# Side-chain changes in a minibinder for an AMP-binding enzyme C-terminal domain

The target is an AMP-binding enzyme C-terminal domain-containing protein from Obtectomera.

Target sequence: MKHPGVLQVAVTGIPDRECGDLVVACVVPKPGCSPTAQEIKNLVKDSLTDSKQLRGGVIFLKELPTTSTSKINRQKLKEMVLDLPRE

Starting binder sequence: PSELELRLESLRNALEKEDDPLFGLTFGILARIALREAGYSKNSPETKRRGAEGEAIYDRMAARNQ

Modelled complex:
């Protein structure tokens, strides 16, 4: 497999009635790269327990939302995850 | 320390400054990506160690949330 072509990642949870929070990876690709959701899921599959898998899916973003202090804006990130299609 | 090790330590420190209970999982994913870009295989001891480090951070933070 060639390089995954990922610039940044953030992880968040979304509520699920059956399983509690599902883990979602929010991925910013490197310019000119097109990583797939399956490639991201495979990165975690061999190293994390089943409860920590990306069962909420993967979302691709042009950039992660940040606060004025350059931290990731977790509230905005959750809003984006709920409003965007997950793979 | 190699440039790769310095990058990974810098990444962990930056992520730790986030108020994110899931930062261990984020670090584990990003560390594995960086190692793959540097030519390490997915089964290399370095790759496995960094993934385990991320999971341990996550477990430690989840326990504190109790």
């Amino acid at each position: 497999m060639k390089h995954p072509g990922v610039l940044q990642v953030a992880v968040t949870g979304i509520p699920d009635r059956e399983c509690g929070d599902l883990v979602v990876a929010c991925v910013v690709p490197k310019p000119g790269c097109s990583p797939t959701a399956q490639e991201i899921k495979n990165l975690v599959k061999d190293s994390l327990t089943d409860s920590k898998q990306l069962r909420g899916g993967v979302i691709f973003l042009k950039e992660l939302p940040t606060t004025s202090t350059s931290k990731i804006n977790r509230q905005k990130l959750k809003e984006m995850v709920l409003d965007l299609p997950r793979e | 320390p190699s440039e790769l090790e310095l990058r990974l330590e810098s990444l962990r420190n930056a992520l730790e400054k986030e108020d994110d209970p899931l930062f261990g999982l984020t670090f584990g994913i990003l560390a594995r990506i960086a190692l793959r870009e540097a030519g390490y295989s997915k089964n290399s001891p370095e790759t496995k160690r960094r993934g385990a480090e991320g999971e341990a951070i996550y477990d430690r933070m989840a326990a504190r949330n109790q």

All structures and binding effects described here are computed predictions, and none comes from an experiment.

## Trial 1: T26I and E55I

For the T26I and E55I variant, binding to the target is predicted to deteriorate. In the starting binder, T26 on helix 2 hydrogen-bonds to the backbone of target V11, while E55 on helix 3 lies against target L48 and T49 and forms a salt bridge with target K52. Isoleucine can supply neither polar interaction, which may explain the loss, though the variant cannot be placed reliably. The starting design remains the running best.

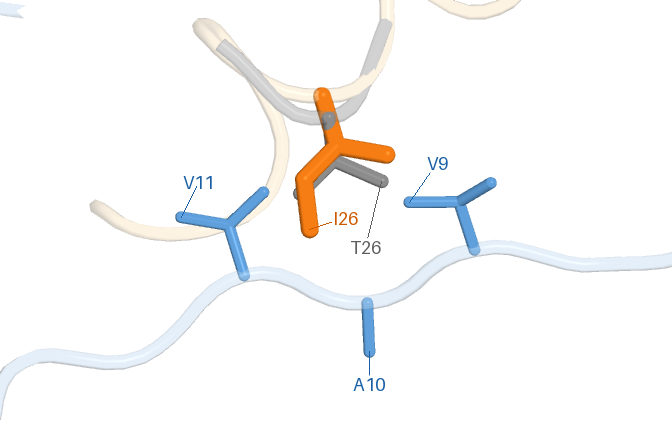
T26I overlaid on the earlier pose near target V9, A10 and V11, with the old side chain gray, the new one orange and target residues blue. Here and below, any dashes link polar atoms that lie close in one sampled model; the text counts only contacts that most of the models share.

## Trial 2: D20L and I33V

On this prediction, D20L with I33V would make binding weaker. Binder loop residue D20 pairs with target R74, and I33 on helix 2 nestles against target P4, V6 and L43. Leucine removes a charge and valine shortens a hydrophobic side chain. Either could matter, but the new contacts are uncertain, and neither change is kept.

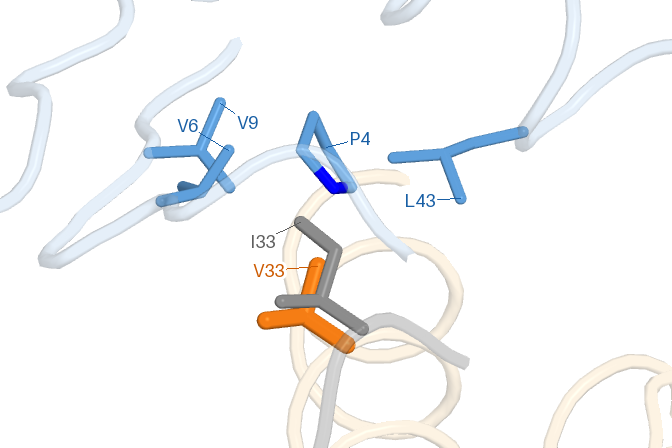
I33V beside target P4, V6, V9 and L43.

## Trial 3: E18V and E37L

E18V with E37L is expected to impair binding. The binder's loop residue E18 only grazes target K71, I72 and R74, whereas its E37, on helix 2, rests on target H3 and forms a salt bridge with target K30. Losing that charge pair is a plausible cause, although no dependable pose emerges. Both changes are dropped.

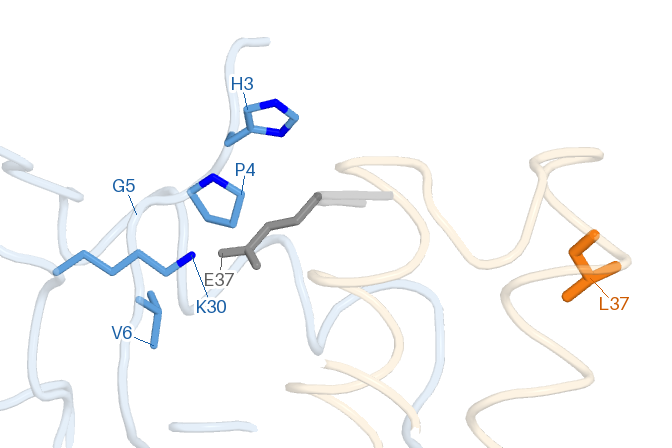
E37L overlaid on the earlier pose, near target H3, P4 and K30.

## Trial 4: I29A and E37I

For the I29A and E37I variant, modelled binding deteriorates. Binder I29, on helix 2, sits against target V9 and V44, and alanine offers those valines much less nonpolar surface. E37I again removes the partner of target K30. The binder's placement is unresolved, the effects cannot be separated, and the running best stands.

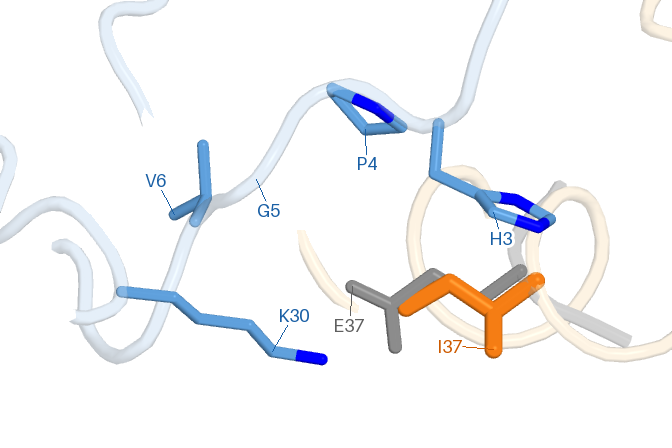
E37I superimposed on the earlier pose, near target H3, V6 and K30.

## Trial 5: E18D and E37K

On this prediction, E18D with E37K would weaken binding. The first change shortens a binder side chain at the edge of the interface. The second puts a positive charge where glutamate pairs with target K30, so attraction may become repulsion. There is no trustworthy pose to confirm this, and the pair is discarded.

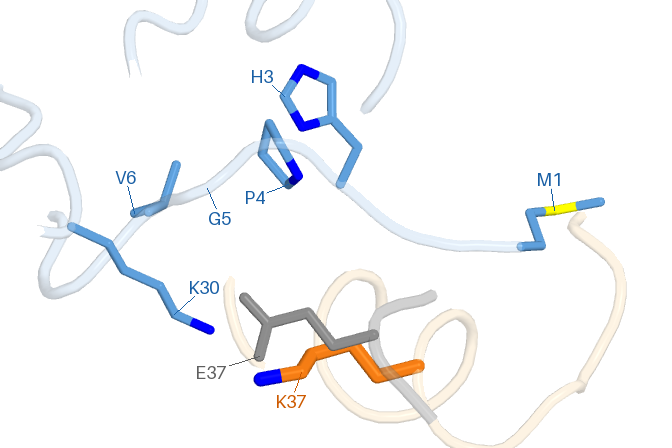
E37K with target M1, H3 and K30 among its neighbours.

## Trial 6: E18I and E55Q

E18I with E55Q is predicted to impair binding. Glutamine preserves the size of binder E55 but lacks the charge that attracts target K52, while isoleucine puts a nonpolar group near target K71 and R74. Losing negative charge beside these basic residues may be the cost, though the new arrangement is unclear. Neither change carries forward.

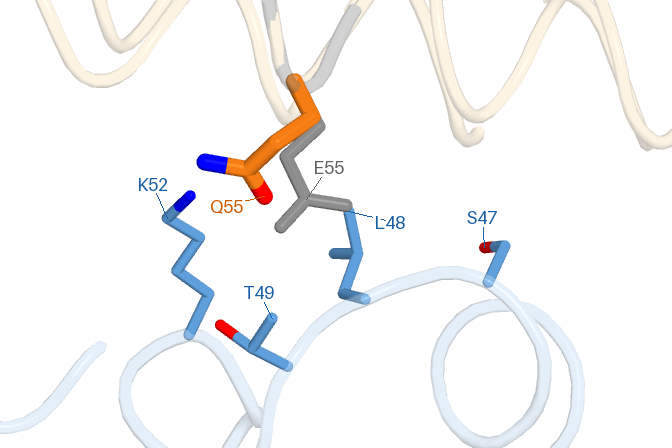
E55Q overlaid on the earlier pose, beside target S47, L48, T49 and K52.

## Trial 7: E37D and E55K

For the E37D and E55K variant, binding is expected to deteriorate. Aspartate keeps the charge of binder E37 but may fall short of target K30, and lysine at binder position 55 could repel target K52. Both ideas are inferences from the old contacts, since the variant has no well-defined placement. The starting design is still the running best.

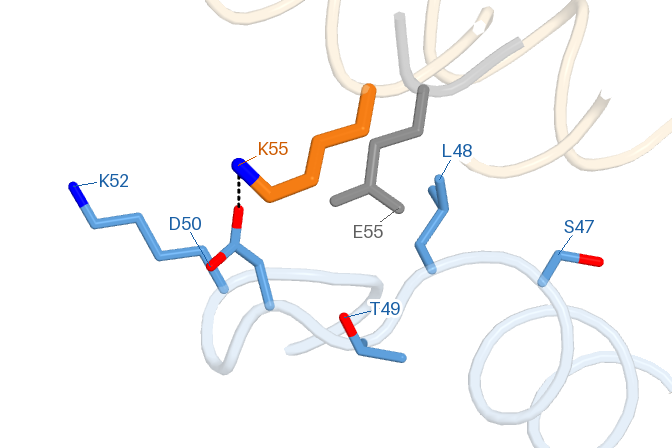
E55K near target L48, T49, D50 and K52.

## Trial 8: E18Q and R36V

On this prediction, E18Q with R36V would leave binding about the same. Binder Q18 brushes target K71, I72 and R74 just as glutamate does. On binder helix 2, V36 retains arginine's faint contact with target M1, P4 and L43, and also skims target K2. Trading marginal contacts seems to cost little, even though binder T26 loses its hydrogen bond. The running best is unchanged.

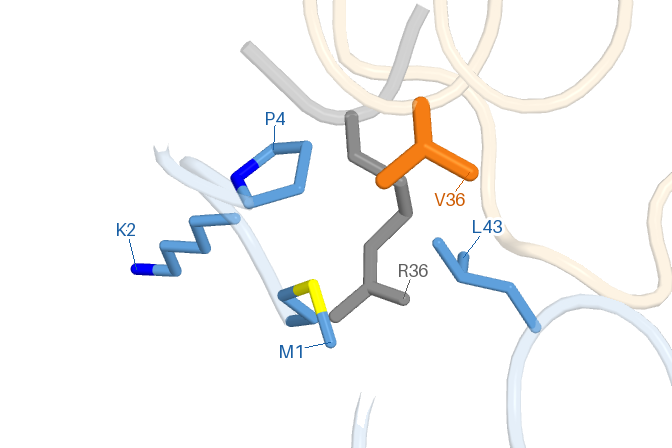
R36V beside target M1, K2, P4 and L43.

## Trial 9: L6R and G28A

L6R with G28A is predicted to improve binding greatly. Binder position 6, on helix 1, has no lasting target contact before or after. Nor does G28 on helix 2, but alanine's methyl group reaches target L48. Binder R32 also trades its contact with target S47 for a salt bridge to target D46, while the binder's T26 hydrogen bond and E55 salt bridge disappear.

Alanine adds nonpolar contact and favors a helix more than glycine does, making it a plausible contributor, but its share cannot be separated from that of L6R. This variant becomes the running best.

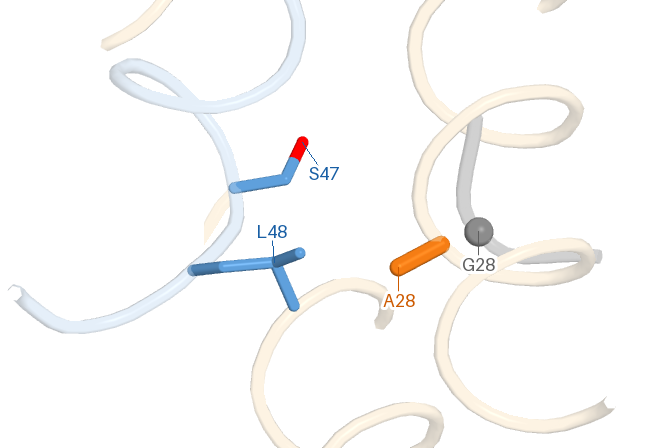
G28A beside target S47 and L48.

## Trial 10: T26Q and A28D

For the T26Q and A28D variant, predicted binding deteriorates sharply. In the running best, T26 lightly touches target V9 and V11, and A28 meets target L48. Glutamine may be too long for its space, and aspartate would press a charge against a leucine. The variant has no reliable pose and is set aside.

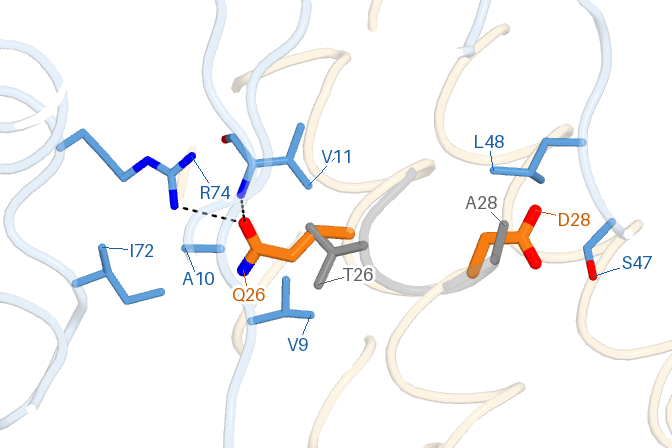
T26Q and A28D with target V9, V11, S47 and L48 among the surrounding residues.

## Trial 11: F23A and F27Y

On this prediction, F23A with F27Y would make binding stronger. Neither position on binder helix 2 steadily touches the target, before or after, so direct contacts do not explain the gain. Elsewhere, binder T26 regains its hydrogen bond to the target V11 backbone, and binder E55 its salt bridge with target K52, perhaps through a small shift in how the helices sit. Both changes join the running best.

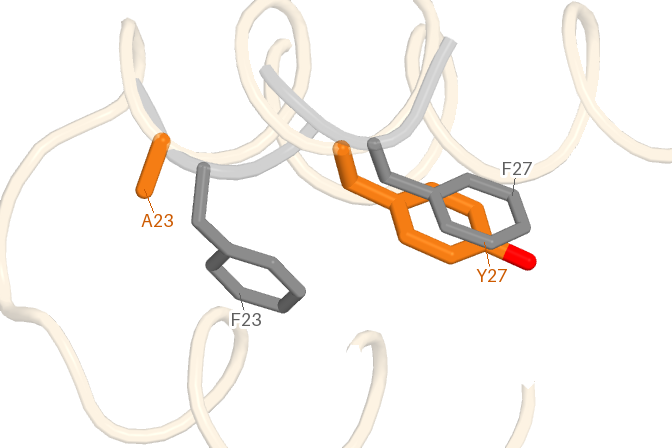
F23A and F27Y, with no target residue close enough to be drawn.

## Trial 12: D19S and A38M

D19S with A38M is expected to impair binding. Binder D19, in the loop, and A38, on helix 2, make only glancing contact with target R74 and M1 respectively, and their replacements make none that lasts. Binder D20 also loses its contact and salt bridge with target R74, and binder R32 fits less closely against target D46. The damage may therefore be indirect. Neither change is kept.

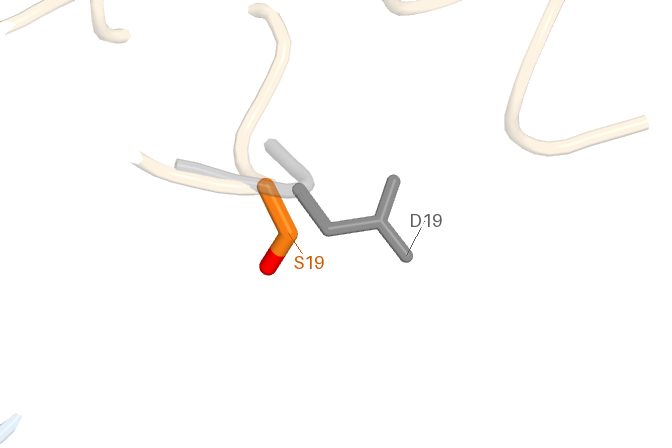
D19S, with no target residue near enough to appear.

## Trial 13: I33Y and Y58P

For the I33Y and Y58P variant, computed binding deteriorates severely. Tyrosine may be too bulky where binder I33 fits among target P4, V6 and L43. Proline removes the ring of binder Y58 that leans on target K52, and could distort helix 3 because it cannot donate a backbone hydrogen bond. No clear pose distinguishes these possibilities, and the running best stands.

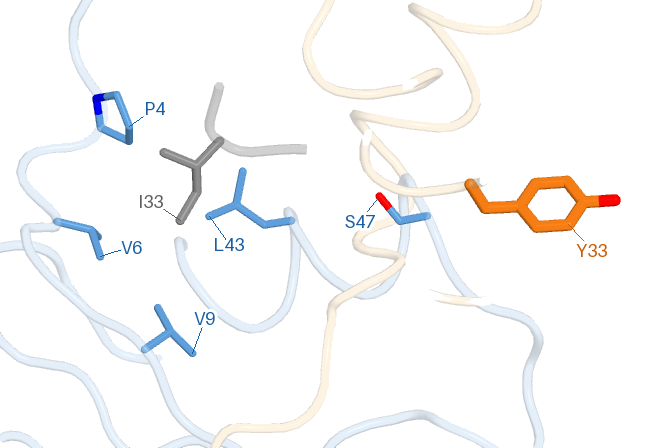
I33Y overlaid on the earlier pose, near target P4, V6 and L43.

## Trial 14: L30R and R32L

On this prediction, L30R with R32L would make binding much stronger. Both sit on binder helix 2. R30 keeps leucine's contact with target V9 and adds a hydrogen bond to that residue's backbone. L32 gives up arginine's salt bridge with target D46 but stays against target L43 and extends to target S47 and L48.

Binder loop residue K42 now pairs with target D46, and binder R36 settles onto target L43. Meanwhile, binder L25 loses its contact with target L48, binder E37 its contact with target H3, and binder E55 its salt bridge. The pair seems to put leucine on a largely nonpolar patch and a hydrogen-bond donor beside accessible backbone, though neither change is tested alone. The variant becomes the running best.

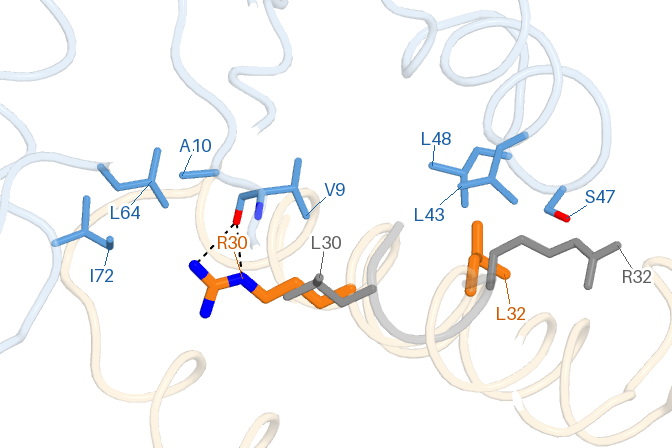
R32L and L30R near target V9, A10, L43, S47 and L48.

## Trial 15: D19K and R30I

D19K with R30I is predicted to impair binding. Binder I30 cannot make arginine's hydrogen bond and scarcely reaches target V9. Binder K19 loses aspartate's slight contact with target R74, and, as in trial 12, binder D20 lets go of that arginine, suggesting that D19 helps position the loop. Binder R36 also slips off target L43. Both changes are dropped.

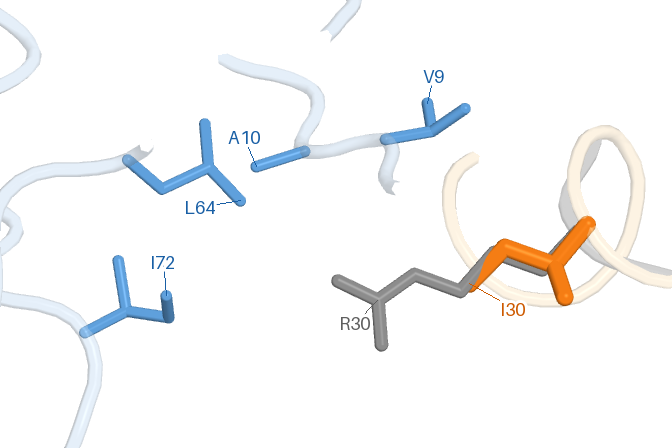
R30I beside target V9, A10, L64 and I72.

## Trial 16: L25D and E55P

For the L25D and E55P variant, binding is expected to deteriorate greatly. Binder L25, on helix 2, lies against target V11, V23 and K52, where aspartate would probably bury a charge beside the valines. Binder E55 by now hydrogen-bonds to the backbone and side chain of target T49, and proline would remove those bonds and could bend helix 3. The variant cannot be positioned with confidence and is not kept.

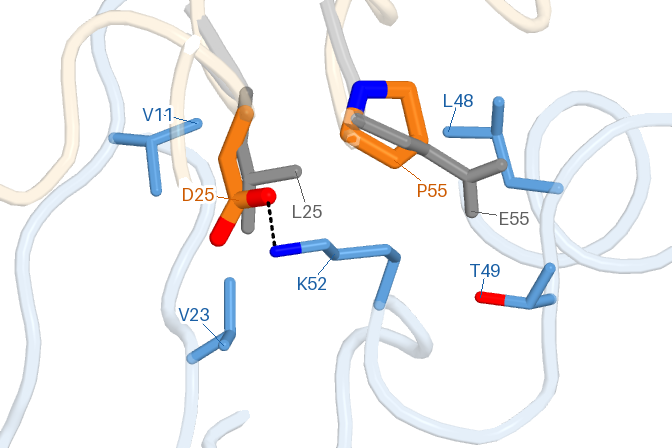
L25D and E55P with target V11, V23, L48, T49 and K52.

## Trial 17: R36L and D59E

On this prediction, R36L with D59E would make binding weaker. Binder R36 now hydrogen-bonds to the backbone of target M1 and rests on target P4 and L43, whereas leucine only brushes that area. On binder helix 3, E59 preserves aspartate's salt bridge with target K52. Binder L32 loses contact with target S47.

The contacts point toward position 36 without isolating it. That fits trial 8, where the arginine has little contact to lose. The running best stays as it is.

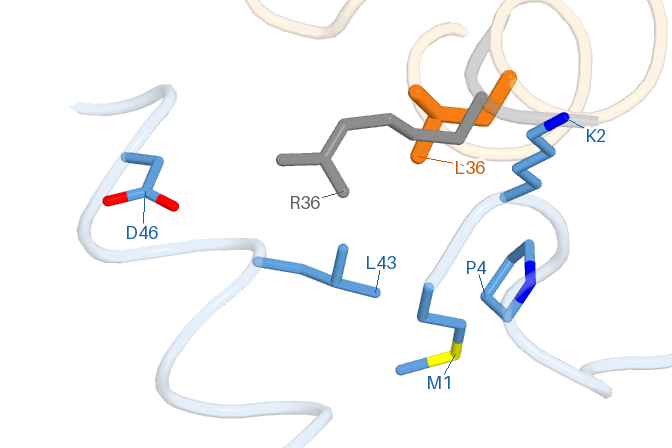
R36L near target M1, K2, P4, L43 and D46.

## Trial 18: L32N and R36W

L32N with R36W is predicted to impair binding severely. Binder N32 still meets target L43 and hydrogen-bonds to target S47, but no longer covers target L48. Binder W36 lies against target H3 and L43 without arginine's bond to target M1. Binder I33 also parts from target P4, and binder K42 loses its salt bridge with target D46. The new contacts apparently cannot repay these losses, and neither change is kept.

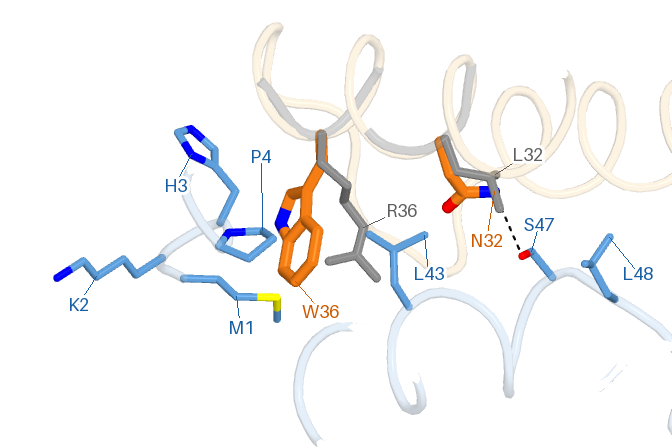
R36W and L32N near target M1, H3, P4, L43, S47 and L48.

## What this target wants from a binder

The best design overall comes from trial 14 and carries L6R, F23A, F27Y, G28A, L30R and R32L. It is predicted to bind far better than the start, with a confidently modelled interface.

Final binder sequence: PSELERRLESLRNALEKEDDPLAGLTYAIRALIALREAGYSKNSPETKRRGAEGEAIYDRMAARNQ

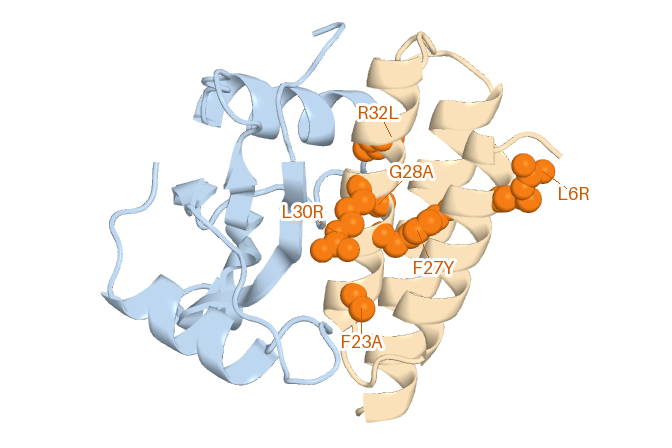
The whole final complex, with the target pale blue, the binder pale orange and side chains that differ from the start as orange spheres.

The predictions favor a nonpolar face on binder helix 2. Its L22 and L25 cover the area around target V11, its I29 meets target V9 and V44, and its I33 fits against target P4, V6 and L43. A small alanine at binder position 28 and a leucine at 32 both reach target L48. Alongside this face, binder T26, R30 and R36 supply hydrogen bonds to the backbone of target V11, V9 and M1 respectively.

Around the rim, the predictions favor complementary charges: binder E18 and D20 for target R74, binder E37 for target K30, binder K42 for target D46, and binder D59 for target K52. Helix 3 also offers E55 for hydrogen bonds to target T49 and Y58 to lie against target K52. Binder positions with little direct contact, such as 19, 23 and 27, may matter through their neighbours.

The predictions disfavor variants that put charged or polar groups on the nonpolar face, resize its isoleucines, remove or reverse the engaged rim charges, or place proline in helix 3. Because every trial changes a pair of residues, each single-position preference remains an inference.